Substitutions in an antibody Fv modelled against a Citrobacter tail fiber assembly protein

The surface covered by the binder consisted of one side of a helix and the loops beside it, on a tail fiber assembly protein from the Citrobacter freundii complex. The structures and outcomes described here are predictions from a structural model, plausible but never verified by measurement.

Target sequence, possibly a single domain of the protein: IKPDDNGYPVASEPVIDYVATAEAERTSRMSVATLRINNLVEAQDDGDIADAELAELTTLREYRTKLRRLDVSNAPDVEWPAYPA

Starting Fv: VH: EVQLVESGGGLVQPGGSLRLSCAASGFSLSVYQIHWVRQAPGKGLEWVARIWKLLGTINYADSVKGRFTISADTSKNTAYLQMNSLRAEDTAVYYCARPEDPTLYTALAYWGQGTLVTVSS VL: DIQMTQSPSSLSASVGDRVTITCRASQDIDYLLAWYQQKPGKAPKLLIYSAAFRQSGVPSRFSGSGSGTDFTLTISSLQPEDFATYYCQQGSSSTSTFGQGTKVEIK

The two are predicted to dock like this:
């Protein structure tokens, strides 16, 4: 029997690749953080940033660093950092 | 503390209109999606609409498209569901909900108490 | 529109039983699937998201599996407080759909 050797799919249910799924989740969370950070940086560059927004920028950069460094090798048992309020 | 409070439900005749409010606290509507989900008496959950101000996107279920409008006022941190041309099948408890994380299109971790809309002659 | 079909519609089980509920999507939804528990008169409670990730505070007896079109919620040892209706939900950048629900009754 050579179906697998030839790259044909076999009849089976897909197995979740938990680590790949967690990597996709990290990428999505990083993208939203980056979008908000970029919006705040633009406001800062324009001289149009409130004190609360400047604090938000600091906490978002810390949050994004936490995401980047997060160990997802034990997925699905992953403790996601909370998005800053 | 994250909280969502719906209001504006009541009795309305077919063809009428209502506006529901979802007052949010403990988080910003500038960042998080808000979803409306309804449940007819004795029935299952039905997703209705979502607004995500951060990306500037709005989506509706086919059953309400053209009749309902979702919006948000970030200065009041409140989302709205304007319901027009109401039908008997729109009778339900309406919940607003927020995902656990801004990026998730599911994972609705926070829900209000719901507000009842009854469409009846 | 993506349709979500749950099986069974209802079931009865005893405390300590392993309970399995399935959810089938009408097209491939990757891993974008959540599970909820709802008790009468209450808002739904999130259990599982992204097919297999347990929400904070949810007991470890709840687990999710599957991808693509076929998904399963398992309660490894049913407890009296697990009497409820369970819903799956798919969602993407376009629309979202709930399954019709599965009522779990304790014998």
């Amino acid at each position: 029997i050579k179906p697998d050797d030839n790259g044909y799919p076999v009849a089976s249910e897909p197995v979740i690749d938990y680590v790949a799924t967690a990597e996709a989740e990290r990428t999505s969370r990083m993208s939203v953080a980056t979008l908000r950070i970029n919006n705040l940086v633009e406001a800062q560059d324009d001289g149009d940033i409130a004190d609360a927004e400047l604090a938000e920028l600091t906490t978002l950069r810390e949050y994004r660093t936490k995401l980047r460094r997060l160990d997802v090798s034990n997925a699905p048992d992953v403790e996601w950092p909370a998005y800053p309020a | 503390e994250v909280q969502l409070v719906e209001s504006g439900g009541g009795l309305v005749q077919p063809g009428g209109s209502l506006r529901l409010s979802c007052a949010a606290s403990g988080f910003s509507l500038s960042v998080y999606q808000i979803h409306w989900v309804r449940q007819a008496p004795g029935k299952g959950l039905e997703w209705v609409a979502r607004i995500w101000k951060l990306l500037g996107t709005i989506n509706y279920a086919d059953s309400v498209k053209g009749r309902f409008t979702i919006s948000a006022d970030t200065s009041k941190n409140t989302a709205y569901l304007q319901m027009n041309s109401l039908r008997a099948e729109d009778t339900a408890v309406y919940y607003c909900a927020r995902p656990e994380d801004p990026t998730l299109y599911t994972a609705l971790a926070y829900w209000g108490q719901g507000t009842l809309v009854t469409v009846s002659s | 529109d993506i349709q979500m079909t749950q099986s069974p519609s209802s079931l009865s089980a005893s405390v300590g039983d392993r309970v399995t509920i399935t959810c089938r999507a009408s097209q491939d939804i990757d891993y974008l699937l959540a599970w909820y528990q709802q008790k009468p008169g209450k808002a739904p409670k999130l259990l599982i998201y992204s097919a297999a990730f347990r929400q904070s505070g949810v007991p470890s007896r709840f687990s999710g599996s599957g991808s693509g079109t076929d998904f399963t919620l398992t309660i490894s040892s049913l407890q009296p407080e697990d009497f409820a209706t369970y819903y799956c939900q798919q969602g993407s950048s376009s629309t979202s759909t709930f399954g019709q629900g599965t009522k779990v009754e304790i014998k």

Numbering runs sequentially along each chain, and binder residues are marked VH or VL. Initially, VH CDR-H3 lay across target S28, R29 and V32 on the helix and reached Y83 near the C-terminus, while VL CDR-L2 met target Y18, T21, A22, E25 and the loop residue P76. Each candidate was made from the best design so far and compared with it.

(1) The candidate with VH V31S/D101G and VL Y49G ranked lower and was set aside. In CDR-H1, serine kept the contact that VH V31 had made with target Y83. Neither glycine held a lasting contact, so CDR-H3 lost the salt bridge and packing between VH D101 and target R29, and the framework lost the hydrogen bond from VL Y49 to target W80. Removing these side chains probably explained the decline, although their shares could not be separated.

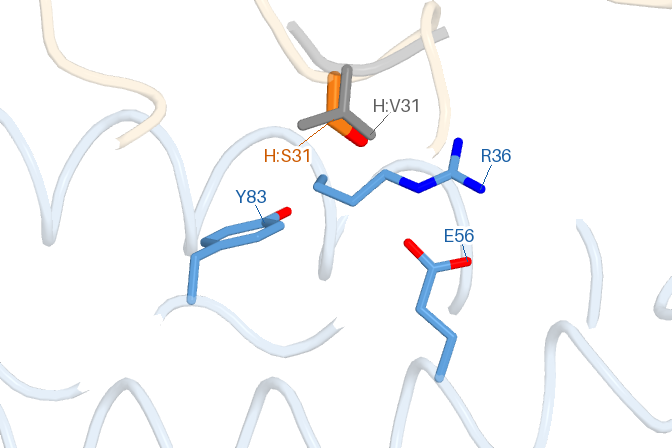
VH V31S beside target R36, E56 and Y83, with the old side chain in gray, the new one in orange and target residues in blue. These views use one predicted model apiece and draw its polar contacts as dashes; the text counts only contacts that most of the models share.

(2) With VH D101V and VL Y31S/F53L, the design ranked higher and became the best design so far. VH V101 still rested against target R29 but could form no salt bridge, and VL S31 in CDR-L1 gave up the tyrosine's contacts with target T21 and A24. In CDR-L2, VL L53 retained target T21, A22 and P76 and added E25. Further contacts appeared between VH L104 and target V32 and between VL Y49 and target E25, along with a backbone hydrogen bond from VL R54 to target P76. The loops may have settled more closely, but no single substitution could be credited.

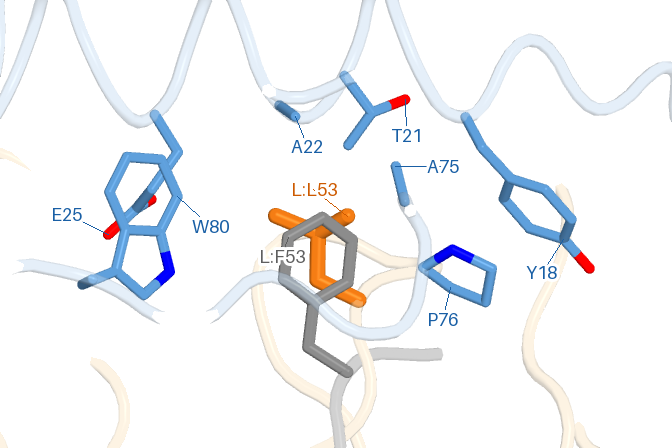
VL F53L among target Y18, T21, A22, E25, A75, P76 and W80.

(3) VH L104Q made the design less likely to bind, by the model, and was dropped. This CDR-H3 leucine had lain against target V32 and formed a backbone hydrogen bond to target S28. Glutamine bonded to target E25 instead, and although VH T103 now touched V32, VH W52 lost it. An exposed polar bond was apparently poor compensation for hydrophobic cover of the valine.

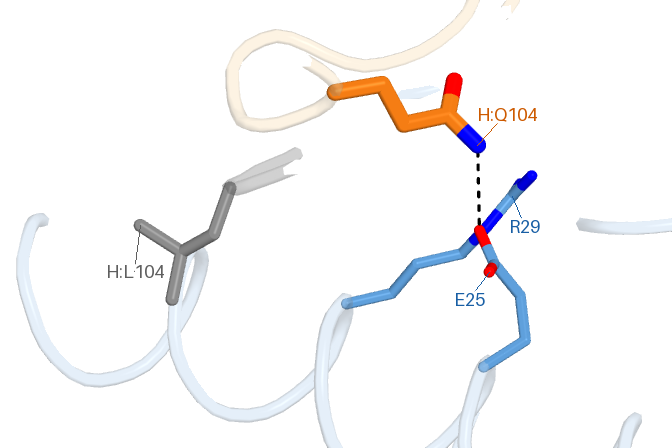
VH L104Q near target E25 and R29, with the old binder laid onto the new pose.

(4) VL S50T left the ranking essentially unchanged, so serine stayed. Both hydroxyl side chains formed a hydrogen bond from CDR-L2 to target E25. Threonine's extra methyl group was accommodated and the residue touched target T21, without evident benefit.

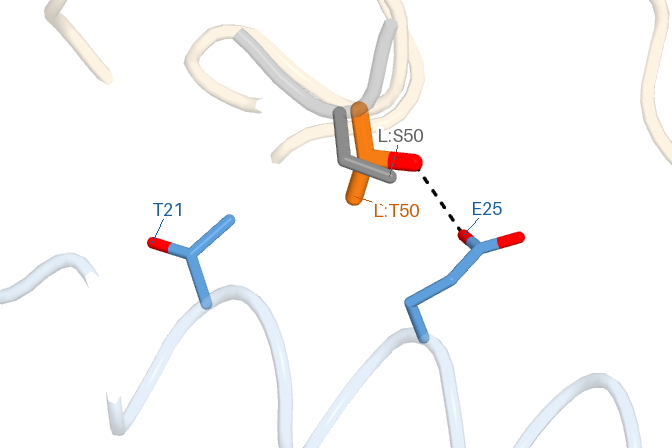
VL S50T beside target T21 and E25.

(5) The candidate carrying VH Y32L ranked about level and was not adopted. The CDR-H1 tyrosine had leaned on target Y83, whereas leucine found no consistent partner. Elsewhere, VL R54 gained packing against target P76. The aromatic contact seemed dispensable, perhaps because VH P102 also covered Y83.

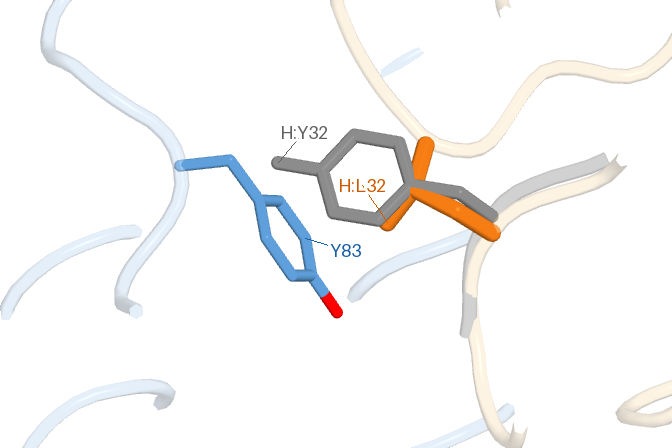
VH Y32L next to target Y83.

(6) Combining VH P102I with VL Y49S/S50D produced a far lower ranking, and the candidate was discarded. The model could not place it reliably, leaving its new contacts unknown. VH P102 had touched target V32 and Y83 from CDR-H3, VL Y49 had engaged target E25 and W80, and VL S50 had bonded to E25. Plausible causes included a looser loop without proline, the missing tyrosine ring, and repulsion between the new aspartate and E25.

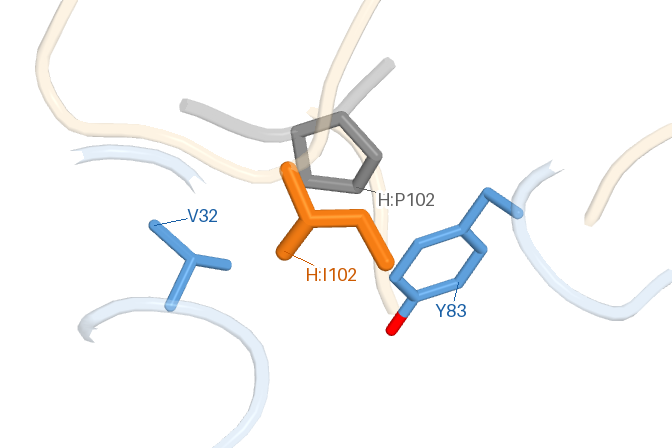
VH P102I near target V32 and Y83, with the variant laid onto the earlier design's pose.

(7) VH Y32F made no appreciable difference to the ranking, and tyrosine was retained. Phenylalanine preserved the contact with target Y83 while lacking the hydroxyl. Together with the leucine result, this suggested that the position tolerated different hydrophobic side chains.

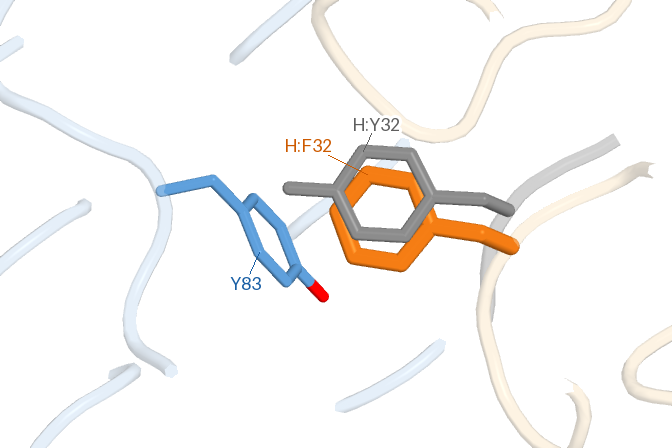
VH Y32F next to target Y83.

(8) After VL L53V the design ranked lower, so leucine was kept. Leucine had spanned target T21, A22, E25 and P76, but the shorter valine only grazed P76. The neighbouring VL Y49 lost its contacts with target E25 and W80, and VL S50 lost its bond to E25, which VH T103 now bonded to instead. Leucine's reach across the junction of helix and loop probably held this part of VL in position.

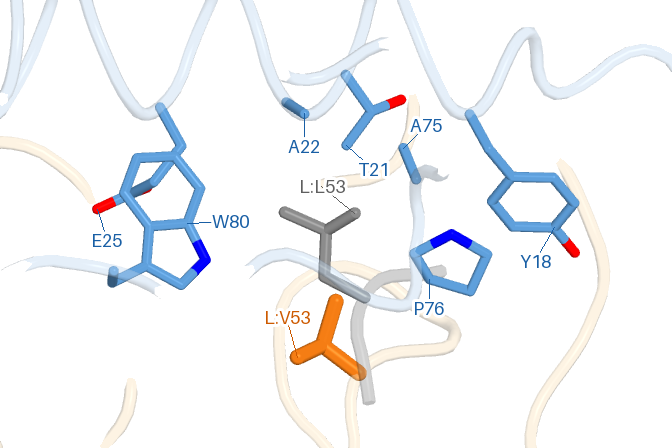
VL L53V among target Y18, T21, A22, E25, A75, P76 and W80.

(9) VH V101W/L104Q/Y105K was much less likely to bind, by the model, and went no further. No dependable binding geometry emerged. Beforehand, these CDR-H3 positions had supplied valine against target R29, leucine against target V32 and S28, and a tyrosine brushing S28. The glutamine had already been unfavorable alone. Tryptophan's bulk or a lysine near R29 may have added to the loss, but neither was isolated.

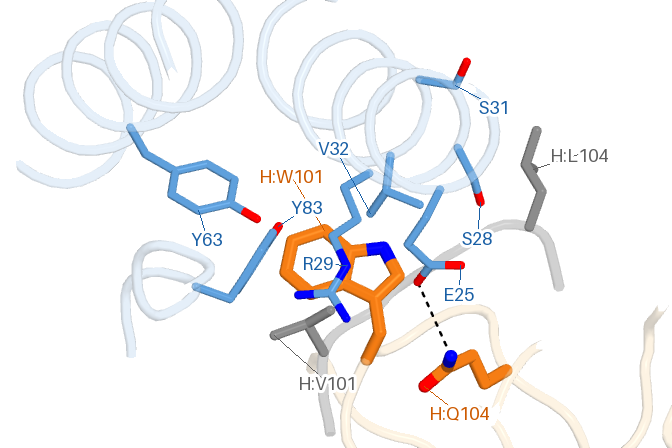
VH V101W/L104Q with target E25, S28, R29, S31, V32, Y63 and Y83.

(10) The substitutions VH T57E/T103L and VL L53F lowered the ranking sharply and were not carried forward. VH position 57, in CDR-H2, had no regular target partner before or after. In CDR-H3, VH L103 rested on target R29 alone, where threonine had lightly touched E25, S28, R29 and V32. VL F53 kept target T21, A22 and P76 but lost E25. The backbone bond from VL R54 to target P76 also disappeared, as did contact between VL S65 and target I16. That bond had been absent from the starting design too, hinting that phenylalanine held CDR-L2 off the target loop, though any of the three changes could have contributed.

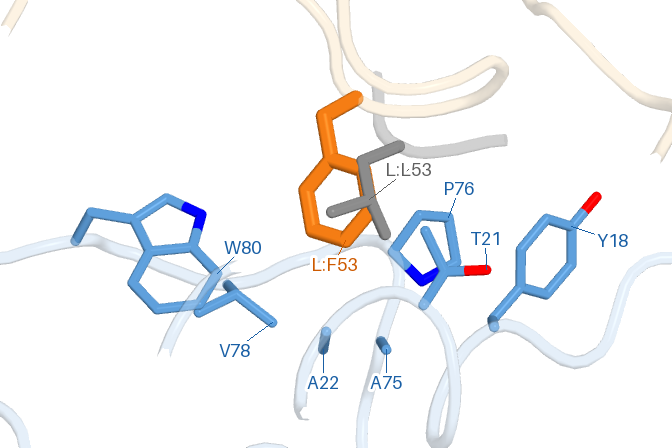
VL L53F among target Y18, T21, A22, A75, P76, V78 and W80.

(11) VH T103I ranked higher, and this candidate became the best design so far. Threonine's glancing contacts along the helix gave way to firm packing against target S28 and R29. Isoleucine keeps threonine's branching at the beta carbon but is longer and wholly nonpolar, which presumably suited the hydrocarbon portion of the arginine side chain.

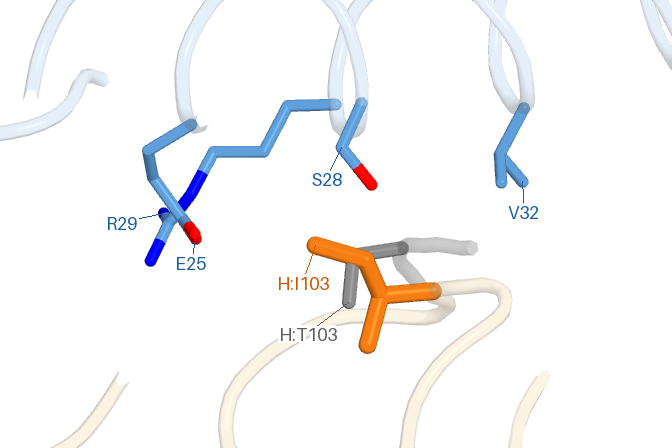
VH T103I against target E25, S28, R29 and V32.

(12) With VH Y105N and VL Y49F/R54P, the model judged binding far less likely, and the candidate was abandoned. Its position on the target was too uncertain to assign contacts. By this stage VH Y105 lay against target E25 and hydrogen-bonded to it, VL Y49 bonded to target W80, and VL R54 in CDR-L2 made a salt bridge to target D77 besides its backbone bond to P76. Asparagine shortened the first side chain, phenylalanine removed a hydroxyl, and proline eliminated both a charge and a backbone NH. The accumulated loss of polar anchors was a likely cause.

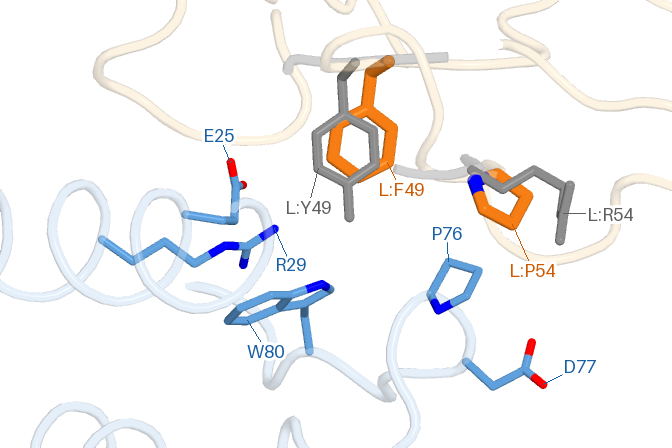
VL Y49F/R54P with target E25, R29, P76, D77 and W80.

(13) The candidate with VH I103V ranked lower, and isoleucine remained. Valine touched target R29 and V32 but no longer S28. VH Y105 also lost its packing against target E25, while VL R54 gained packing against target P76. Beta branching alone was evidently insufficient, and isoleucine's additional carbon seemed to matter for filling the space beside S28.

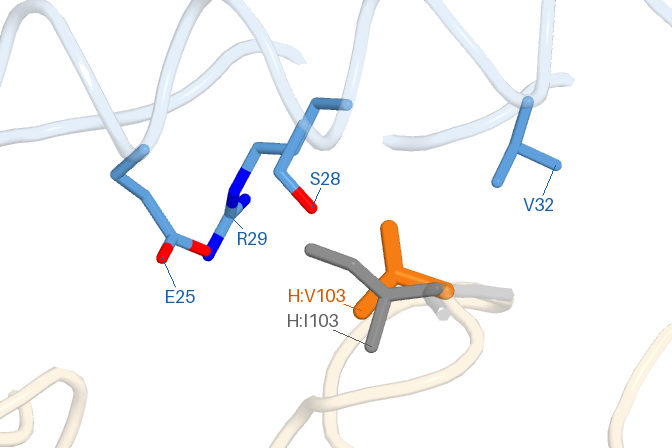
VH I103V against target E25, S28, R29 and V32.

(14) VH L54Q made binding more likely, by the model, and was incorporated into the best design so far. Both leucine and glutamine lay against target R36 from CDR-H2, and the adjacent VH L55 lost its contact with target L35. These contacts did not explain the gain. A polar amide may simply have suited the charged surroundings better, although no new hydrogen bond was seen.

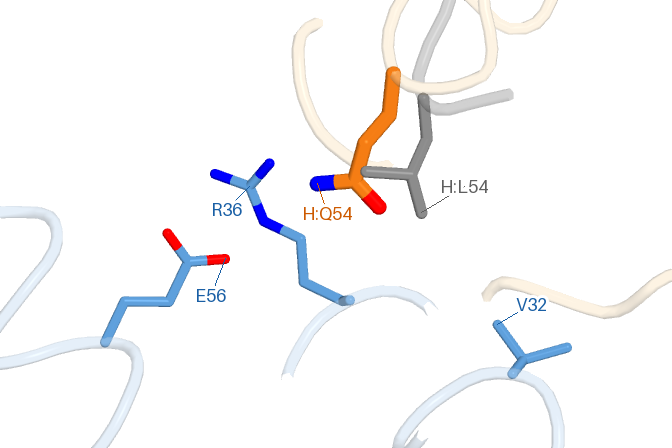
VH L54Q near target V32, R36 and E56.

(15) VH V101D, a return to the starting residue, ranked far lower and was rejected. Aspartate restored the salt bridge to target R29 but forfeited valine's packing against both R29 and Y83. Contact with target V32 also passed from VH L104 to VH I103. This isolated comparison suggested that nonpolar packing was worth more here than the charge pair, possibly because a carboxylate is costly to strip of water.

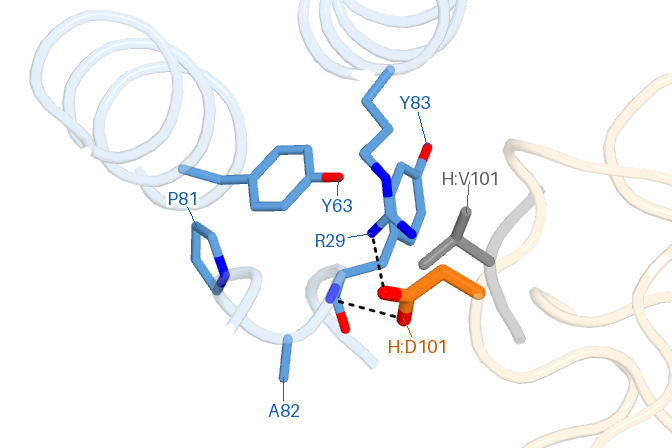
VH V101D with target R29, Y63, P81, A82 and Y83.

The best design overall was candidate 14, which carried VH L54Q/D101V/T103I and VL Y31S/F53L. It ranked far higher than the starting Fv, and its interface was predicted with confidence.

Final sequence: VH: EVQLVESGGGLVQPGGSLRLSCAASGFSLSVYQIHWVRQAPGKGLEWVARIWKQLGTINYADSVKGRFTISADTSKNTAYLQMNSLRAEDTAVYYCARPEVPILYTALAYWGQGTLVTVSS VL: DIQMTQSPSSLSASVGDRVTITCRASQDIDSLLAWYQQKPGKAPKLLIYSAALRQSGVPSRFSGSGSGTDFTLTISSLQPEDFATYYCQQGSSSTSTFGQGTKVEIK

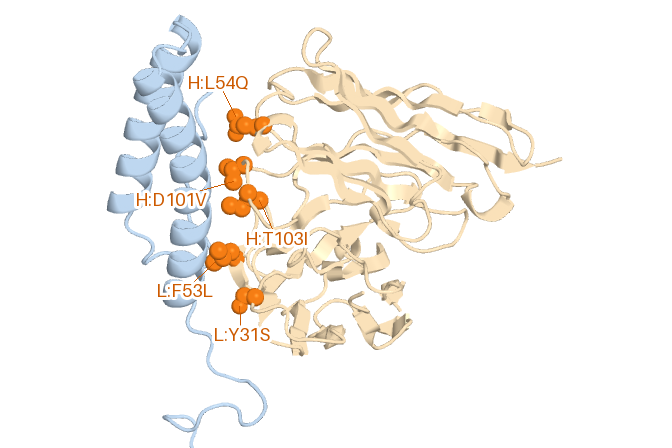
The whole final complex, with the target in pale blue, the binder in pale orange and side chains that differ from the start as orange spheres.

The predictions favored a nonpolar CDR-H3 of closely matched size: VH V101 against target R29 and Y83, VH I103 against S28 and R29, and VH L104 over V32. They also favored VL L53 between the helix and target P76, and polar VH Q54 beside target R36. Around these lay hydrogen bonds from VH Y105 and VL S50 to target E25 and from VL Y49 to target W80, the VL R54 links to target P76 and D77, and VH P102 against target Y83. These appeared worth preserving, although their losses were tested only in combination. VH position 32 accepted leucine or phenylalanine, and VL position 50 accepted threonine. The substitutions to avoid, by the model, were aspartate at VH 101 despite its salt bridge, glutamine at VH 104, and shortening to valine at VH 103 or VL 53.